The target was an HTH tetR-type domain-containing protein from bacteria.

Target sequence: MPRAFTEAKRSEIKEKIMETALELFHDKGVKSLSIGELTKRVGIAQGSFYNFWKDKDSLIIELITYRWLQKLDNIEKEFCNSLEDPAGFLSDIIYSYSMDIMIKIKTQPIYKEAFKIFREKGRDKVNKIENFYAEFLSKLINYWKENSAVKTVNKQGLVNLFTGSFILCSNYGYFDEEYFDEILRIYVDSAVNKYIEAAI

Starting nanobody, numbered sequentially along the chain: EVQLVESGGGLVQPGGSLRLSCAASDYKFRYSARGWYRQAPGKGREFVAAILPDGDTIYADSVKGRFTISRDNSKNTVYLQMNSLRAEDTAVYYCAAGPLSSPKTAYWGQGTQVTVSS

Computed backbone of the complex, before any changes:
């Protein structure tokens, strides 16, 4: 009889399910892939999936946030490079993040489906993503204050800037293709400069 | 000024392999998308592969399964491992950095020649 999962074993299984799901959803799209097929490939009972997730939509949302957490961790390693120009640093991050979303929506089935879930399930799914932005911004703003790089920062303004950029990029198809990059850059640069007052 | 320095191009026989490197000096490219494009004689520049800051990779259909893009953030360097090379892969390969969905605003290297010939 198998032992009860240790916390380390449970985390290992969850990560294996998530990585396997990324591979399968990349090729087949989320609607065509069942929980049964996923669990079969991982080598676990189908019912074991529900030890980790309520449903397939919950898995999809966690896969997206897993990738975003990895990106934010990498940016944290570069905070020391933000001190000369905090507004420029954050503006470049938001612009780069936004353009990556456009590429992923265009090229990856899991991201296409994730954005359909966000539209259909409404505000509650957006709130989880906003919490990740807010946490990241808190760390960055604290780093700036500890190093006297800024006078004032409107954190809530910046959280809404992230959300606005997300909405623009997930709806890039409504824009004239040759103008979208310029509009996005103007929006991001202007908003960041409004909400961050750098130290002299 | 941002600099992208490519290396690893050359002459190779069909079925052979090459590994291209692209080193960047600016720290911002550690959290930016990086990629490779190529331009064959008489053709426009075409997308080959990209690696996003979170590690996701994207490949043109013509190179899937044969080419692998990777990055080493400690060296701020991106690699393109090209296996099972074909004559049609002959081109100048350009590395790029920044918002790769917008080639007008991306940063480009000077290019390295890859020639696949018997």

All structures and binding effects described here were inferred by computation rather than observed.

The first step made p.Ile58Thr in the binder's CDR2 and p.Ser101Ile in CDR3. Ile58 had packed against target Thr107, and Ser101 against target Ile103. The variant ranked far worse than the starting design and had no reliable pose. Lost hydrophobic surface at 58 or crowding at 101 could have been responsible.

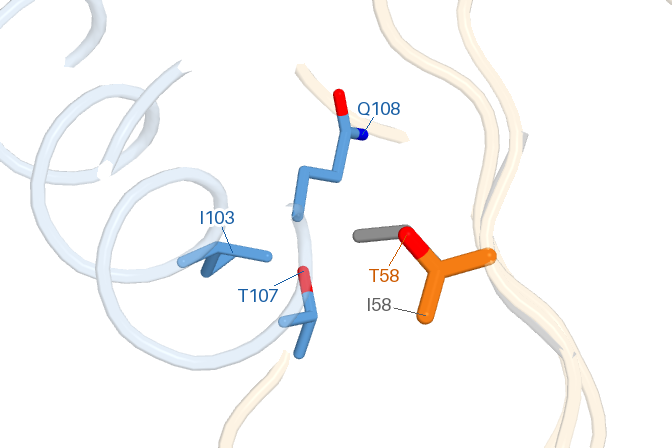
The p.Ile58Thr variant laid onto the earlier pose near target Ile103 and Thr107, with the old side chain gray, the new one orange and target residues blue. Here and below, any dashes link polar atoms that lie close in one sampled model; the text counts only contacts that most of the models share.

Step two combined p.Tyr27Gln and p.Ser32Ala in CDR1 with p.Ser101Phe. Tyr27 had rested on target Asn81 and Phe89, hydrogen-bonding to the Asn81 backbone; Ser32 had grazed target Ser96, and Ser101 had touched target Ile103. This design scored far below the start, and its placement was uncertain. A bulky residue at 101 was again a suspect, though one of three.

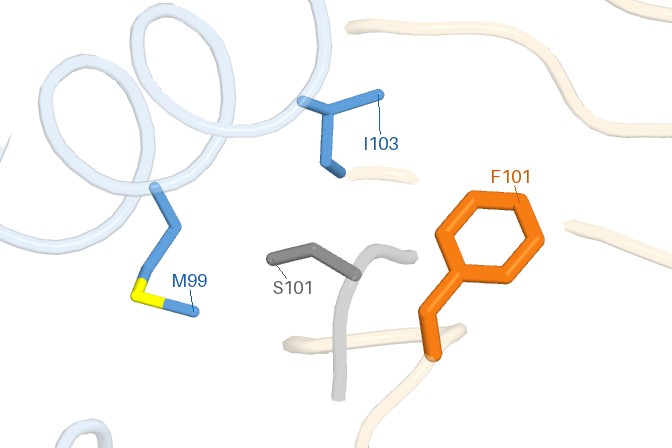
The p.Ser101Phe site with target Met99 and Ile103.

Next came p.Tyr27Thr and p.Pro99Tyr, replacing the ring beside target Asn81 and Phe89 and a CDR3 proline that lay against target Tyr95 and Met99. The pair ranked worse, with no dependable binding mode. Proline restricts the backbone, so its removal may have loosened CDR3.

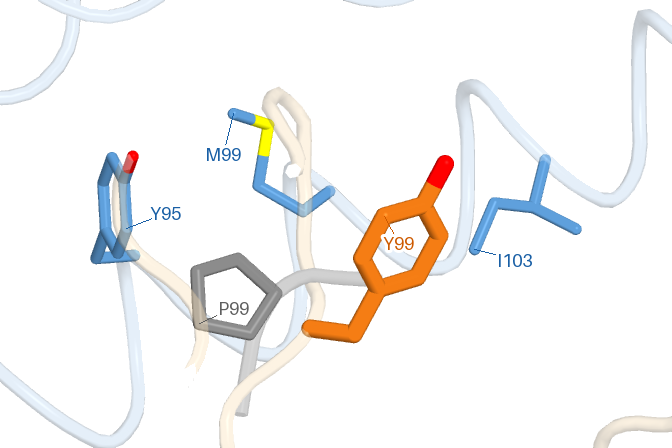
The p.Pro99Tyr variant laid onto the earlier pose, near target Tyr95 and Met99.

Step four introduced p.Arg30Tyr, p.Asp54Tyr and p.Ser101Leu. Arg30 in CDR1 had formed a salt bridge with target Glu78. Asp54 in CDR2 had formed one with target Lys104 while touching target Arg67, and Ser101 had met target Ile103. The result scored far below the start and could not be placed with confidence. Removing two charge pairs at once was a plausible cause.

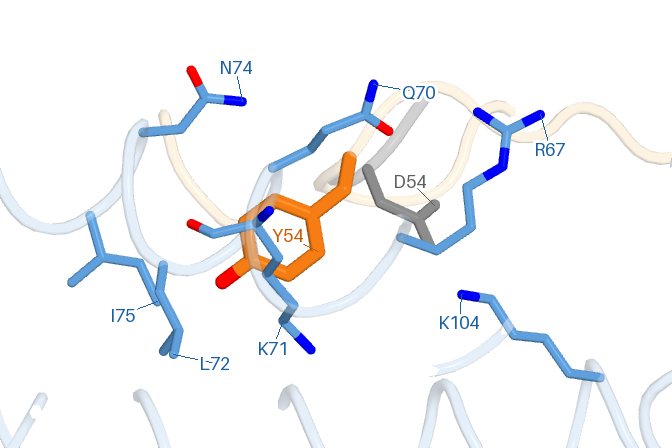
The p.Asp54Tyr variant laid onto the earlier pose, near target Arg67, Lys71 and Lys104.

Both mutations of step five, p.Leu52Asp and p.Thr57Ile, fell in CDR2. Leu52 had packed against target Lys104, whereas Thr57 had no lasting contact. The variant ranked far worse, without a trustworthy pose. Although aspartate can pair with lysine, this position may have needed a nonpolar group against the lysine's hydrocarbon stem.

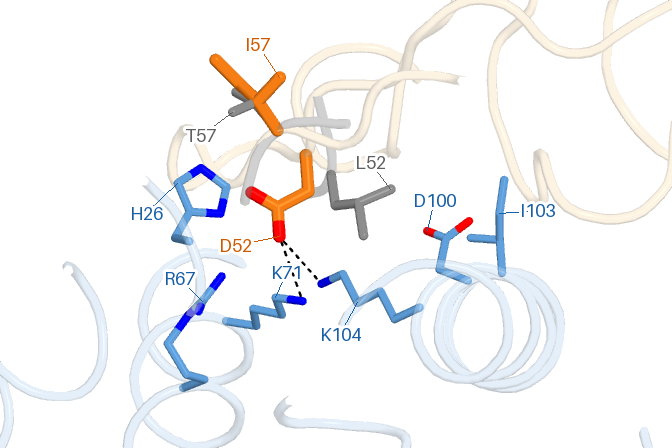
The p.Leu52Asp and p.Thr57Ile sites with target Asp100, Ile103 and Lys104.

Step six paired p.Asp54Glu with p.Leu100Asn in CDR3. Asp54 had contacted target Arg67 and Lys104, while Leu100 had only brushed target Ile103. The design scored far below the start, and no clear pose emerged. Charge was conserved, so the longer reach at 54 or an altered CDR3 might have mattered, but the contacts could not say.

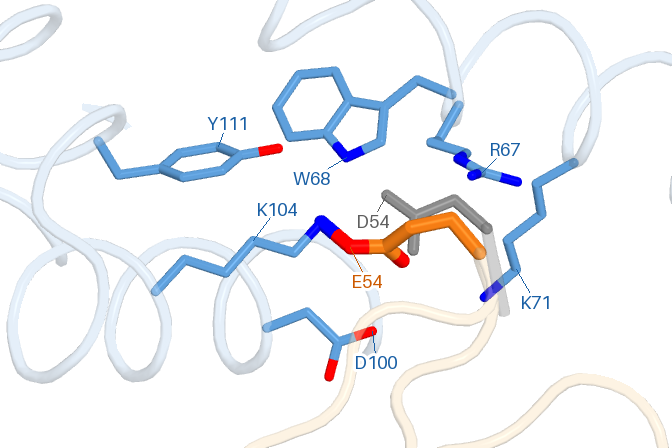
The p.Asp54Glu site with target Arg67, Lys71 and Lys104.

In step seven, p.Asp56Asn accompanied p.Pro99Ala. Asp56 in CDR2 had formed salt bridges to target Arg67 and Lys104, and Pro99 had touched target Tyr95 and Met99. This variant ranked far worse and lacked a credible pose. Asparagine keeps aspartate's shape without its charge, which probably suited that basic patch poorly, although losing the proline could also have contributed.

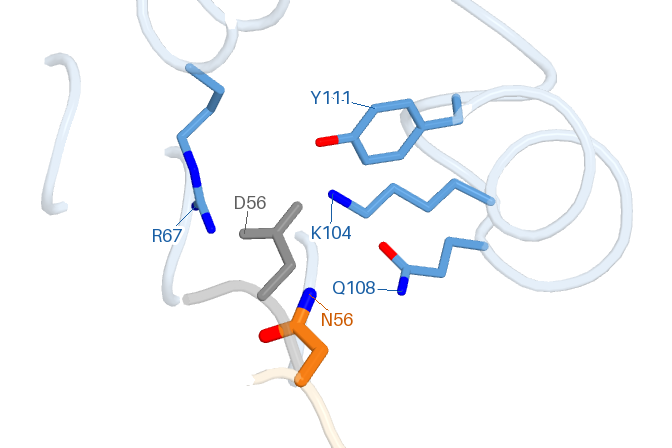
The p.Asp56Asn site with target Arg67 and Lys104.

Step eight made p.Lys28Arg in CDR1 and p.Pro53Ala in CDR2. Lys28 had skimmed target Asp92, and Pro53 had lain against target Lys71 and Asp100. The design scored far above the start and became the current lead, carrying both mutations forward.

Arg28 remained peripheral, but Ala53 settled against target Ser96 and Tyr97 and made a backbone hydrogen bond to target Asp100. Alanine has the backbone NH that proline lacks, which probably helped CDR2 seat itself, though the mutation was not tested alone. Binder Tyr31, Leu52 and Asp54 gained packing on target Glu78, Asp100 and Lys71, respectively. Binder Tyr27 lost its contacts with target Asn81 and Phe89, suggesting that these were dispensable in the new arrangement.

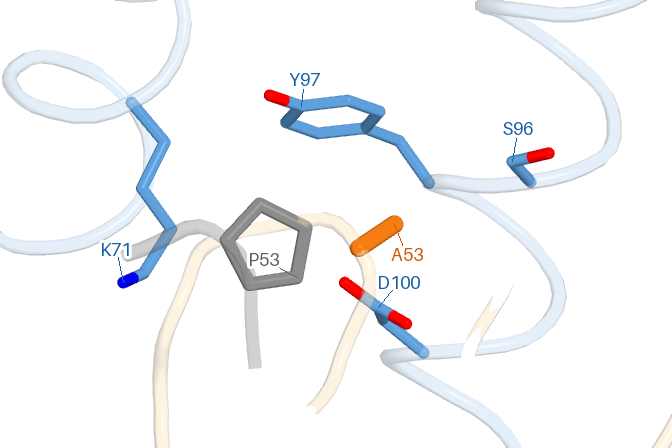
The p.Pro53Ala site with target Ser96, Tyr97 and Asp100.

Step nine applied p.Ala53Val and p.Asp54Leu to the current lead. Ala53 had touched target Ser96, Tyr97 and Asp100. Asp54 had packed on target Lys71 and Tyr97, paired with target Lys104, and made a backbone hydrogen bond to target Asp100 despite their like charges. The variant ranked worse. Val53 kept alanine's contacts, while Leu54 lay among target Trp68, Lys71, Ile75 and Tyr97, its backbone bonding to target Asn74. The added hydrophobic packing apparently did not repay the lost salt bridge and the shifted loop.

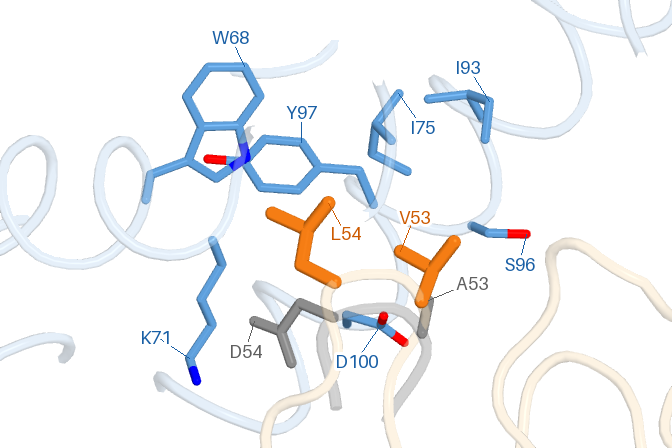
The p.Asp54Leu and p.Ala53Val sites with target Trp68, Ile75, Tyr97 and Asp100.

Step ten brought p.Leu52Asn and p.Asp54Tyr. Leu52 had covered target Asp100, Ile103 and Lys104, and Asp54 had paired with that same lysine. The design scored far below the current lead, with its position unresolved. As in earlier steps, a polar residue at 52 and a large ring at 54 were each plausible liabilities.

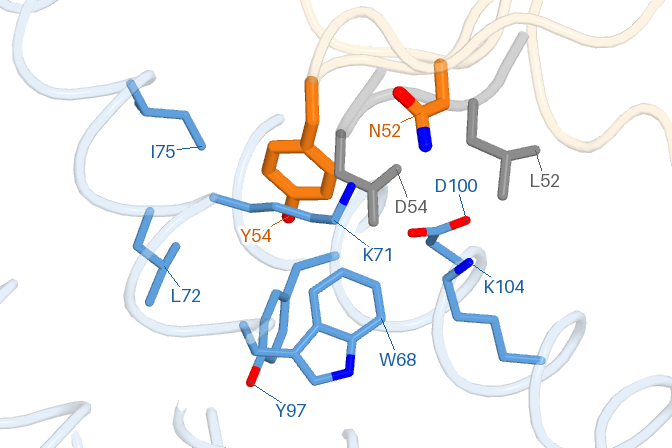
The p.Asp54Tyr and p.Leu52Asn sites with target Lys71, Tyr97, Asp100 and Lys104.

The mutations in step eleven were p.Asp56Glu and p.Ile58Lys. Asp56 had formed salt bridges with target Arg67, Lys71 and Lys104, while Ile58 now only grazed target Ile103 and Thr107. The variant ranked about level with the current lead, which was retained. Glu56 kept the bridges to Arg67 and Lys104, lost the one to Lys71 and hydrogen-bonded to target Gln108, which Lys58 merely brushed. Negative charge at 56 seemed to matter more than exact length.

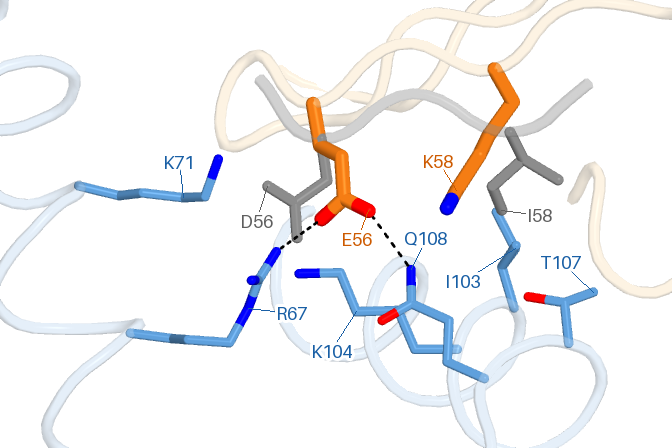
The p.Asp56Glu and p.Ile58Lys sites with target Arg67, Lys104 and Gln108.

Step twelve joined p.Ile58Leu to p.Thr105Arg in CDR3. Ile58 had made only light contact with target Ile103 and Thr107, and Thr105 had hydrogen-bonded to target Asp181. The design ranked better and became the current lead with both mutations. Leu58 packed against target Thr107, and Arg105 lay along Asp181 and formed a salt bridge with it. Binder Ala53 gained a backbone hydrogen bond to target Tyr97, while binder Ser101 lost one to target Lys106. A long cation likely suited the acidic surface, though the leucine may have shared the credit.

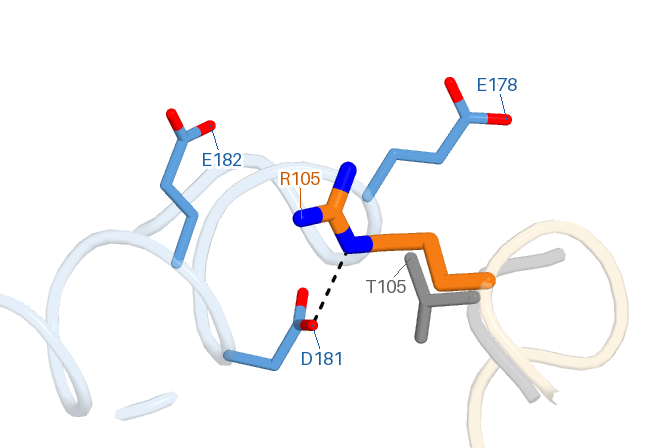
The p.Thr105Arg site with target Glu178, Asp181 and Glu182.

Step thirteen combined p.Tyr31Lys, p.Leu52Pro and p.Pro99Thr. Tyr31 in CDR1 had hydrogen-bonded to target Glu78 and packed against it and target Phe89 and Ile93. Leu52 had covered target Asp100, Ile103 and Lys104, and Pro99 had rested on target Asp181. This variant scored far below the current lead and had no reliable placement. All three loops lost a packing residue, so no single cause could be identified.

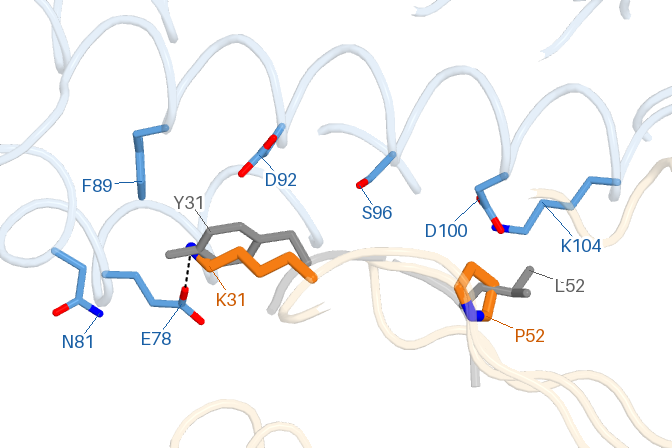
The p.Tyr31Lys and p.Leu52Pro sites with target Glu78, Phe89, Asp100 and Lys104.

Step fourteen made p.Gly55Arg in CDR2, with p.Ser102Asn and p.Lys104Arg in CDR3. Binder Gly55 and Lys104 had no persistent contacts, and Ser102 had just reached target Glu177. The design scored above the current lead and replaced it, keeping all three mutations.

Arg104 formed salt bridges with target Glu177 and Glu178, while Asn102 hydrogen-bonded to Glu178 and the Glu177 backbone. Arg55 only grazed target Asn74 and Glu78, and binder Ser32 gained a hydrogen bond to target Ser96. Arginine's broad guanidinium group can engage two carboxylates, so the new network on this acidic loop was the likeliest source of the predicted gain.

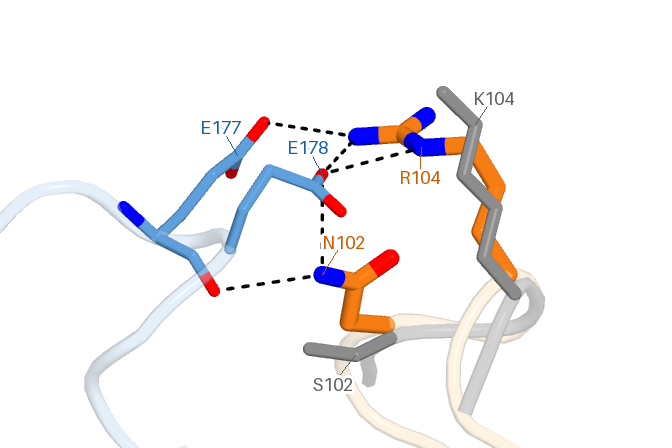
The p.Ser102Asn and p.Lys104Arg sites with target Glu177 and Glu178.

In step fifteen, p.Pro99Leu and p.Arg104Val replaced the proline on target Asp181 and the arginine bridging target Glu177 and Glu178. The variant ranked worse. Leu99 still touched Asp181, but Val104 made no sustained contact, and binder Asn102 lost both its hydrogen bonds. Arg104 may therefore have helped position Asn102, although removing the proline could also have moved the loop.

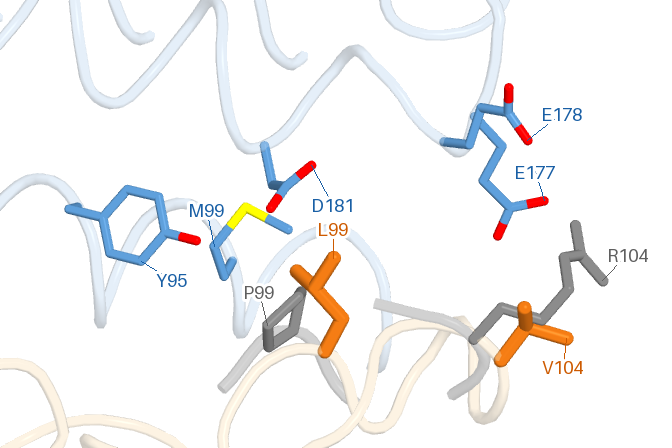
The p.Pro99Leu and p.Arg104Val sites with target Glu177, Glu178 and Asp181.

Step sixteen introduced p.Tyr31Arg, p.Leu52Asn and p.Arg105Lys. Tyr31 had packed against target Glu78, Phe89 and Ile93, and Leu52 against target Asp100, Ile103 and Lys104. Arg105 had lain along target Glu178 and Asp181, pairing with the latter. The design ranked far worse, with no convincing pose. Since lysine preserved the charge at 105, lost packing at 31 and 52 seemed the likelier explanation.

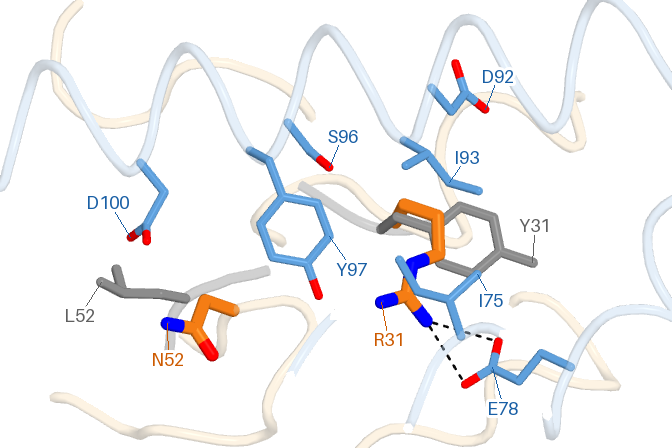
The p.Tyr31Arg and p.Leu52Asn sites with target Glu78, Ile93 and Asp100.

The best design overall came from step fourteen and ranked far better than the start, with a confidently predicted interface. It carried p.Lys28Arg, p.Pro53Ala, p.Gly55Arg, p.Ile58Leu, p.Ser102Asn, p.Lys104Arg and p.Thr105Arg.

Final sequence: EVQLVESGGGLVQPGGSLRLSCAASDYRFRYSARGWYRQAPGKGREFVAAILADRDTLYADSVKGRFTISRDNSKNTVYLQMNSLRAEDTAVYYCAAGPLSNPRRAYWGQGTQVTVSS

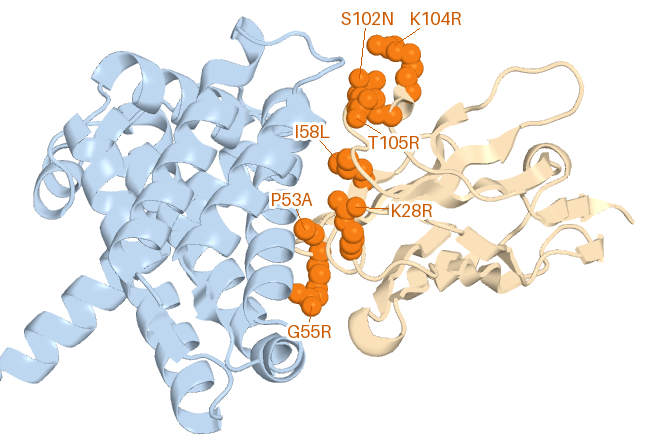
The whole final complex, with the target pale blue, the binder pale orange and side chains that differ from the start as orange spheres.

For this target, the predictions favored a packed center flanked by complementary charges. In the center, the binder's aromatic Tyr31 covered target Phe89 and Ile93, and its nonpolar Leu52 covered target Ile103 and the Lys104 stem. A small residue with a free backbone NH at binder position 53 fitted against target Ser96, Tyr97 and Asp100. On one flank, target Arg67, Lys71 and Lys104 favored aspartate at binder position 54 and either acid at 56. On the other, target Glu177, Glu178 and Asp181 favored arginines at binder positions 104 and 105, supported by Asn102.

The predictions disfavored variants that put a cation at binder position 31, replaced Leu52, Asp54 or Pro99, enlarged Ser101, or removed the charge at 56 or 104. Because every step changed several residues, these preferences remained inferences from combinations.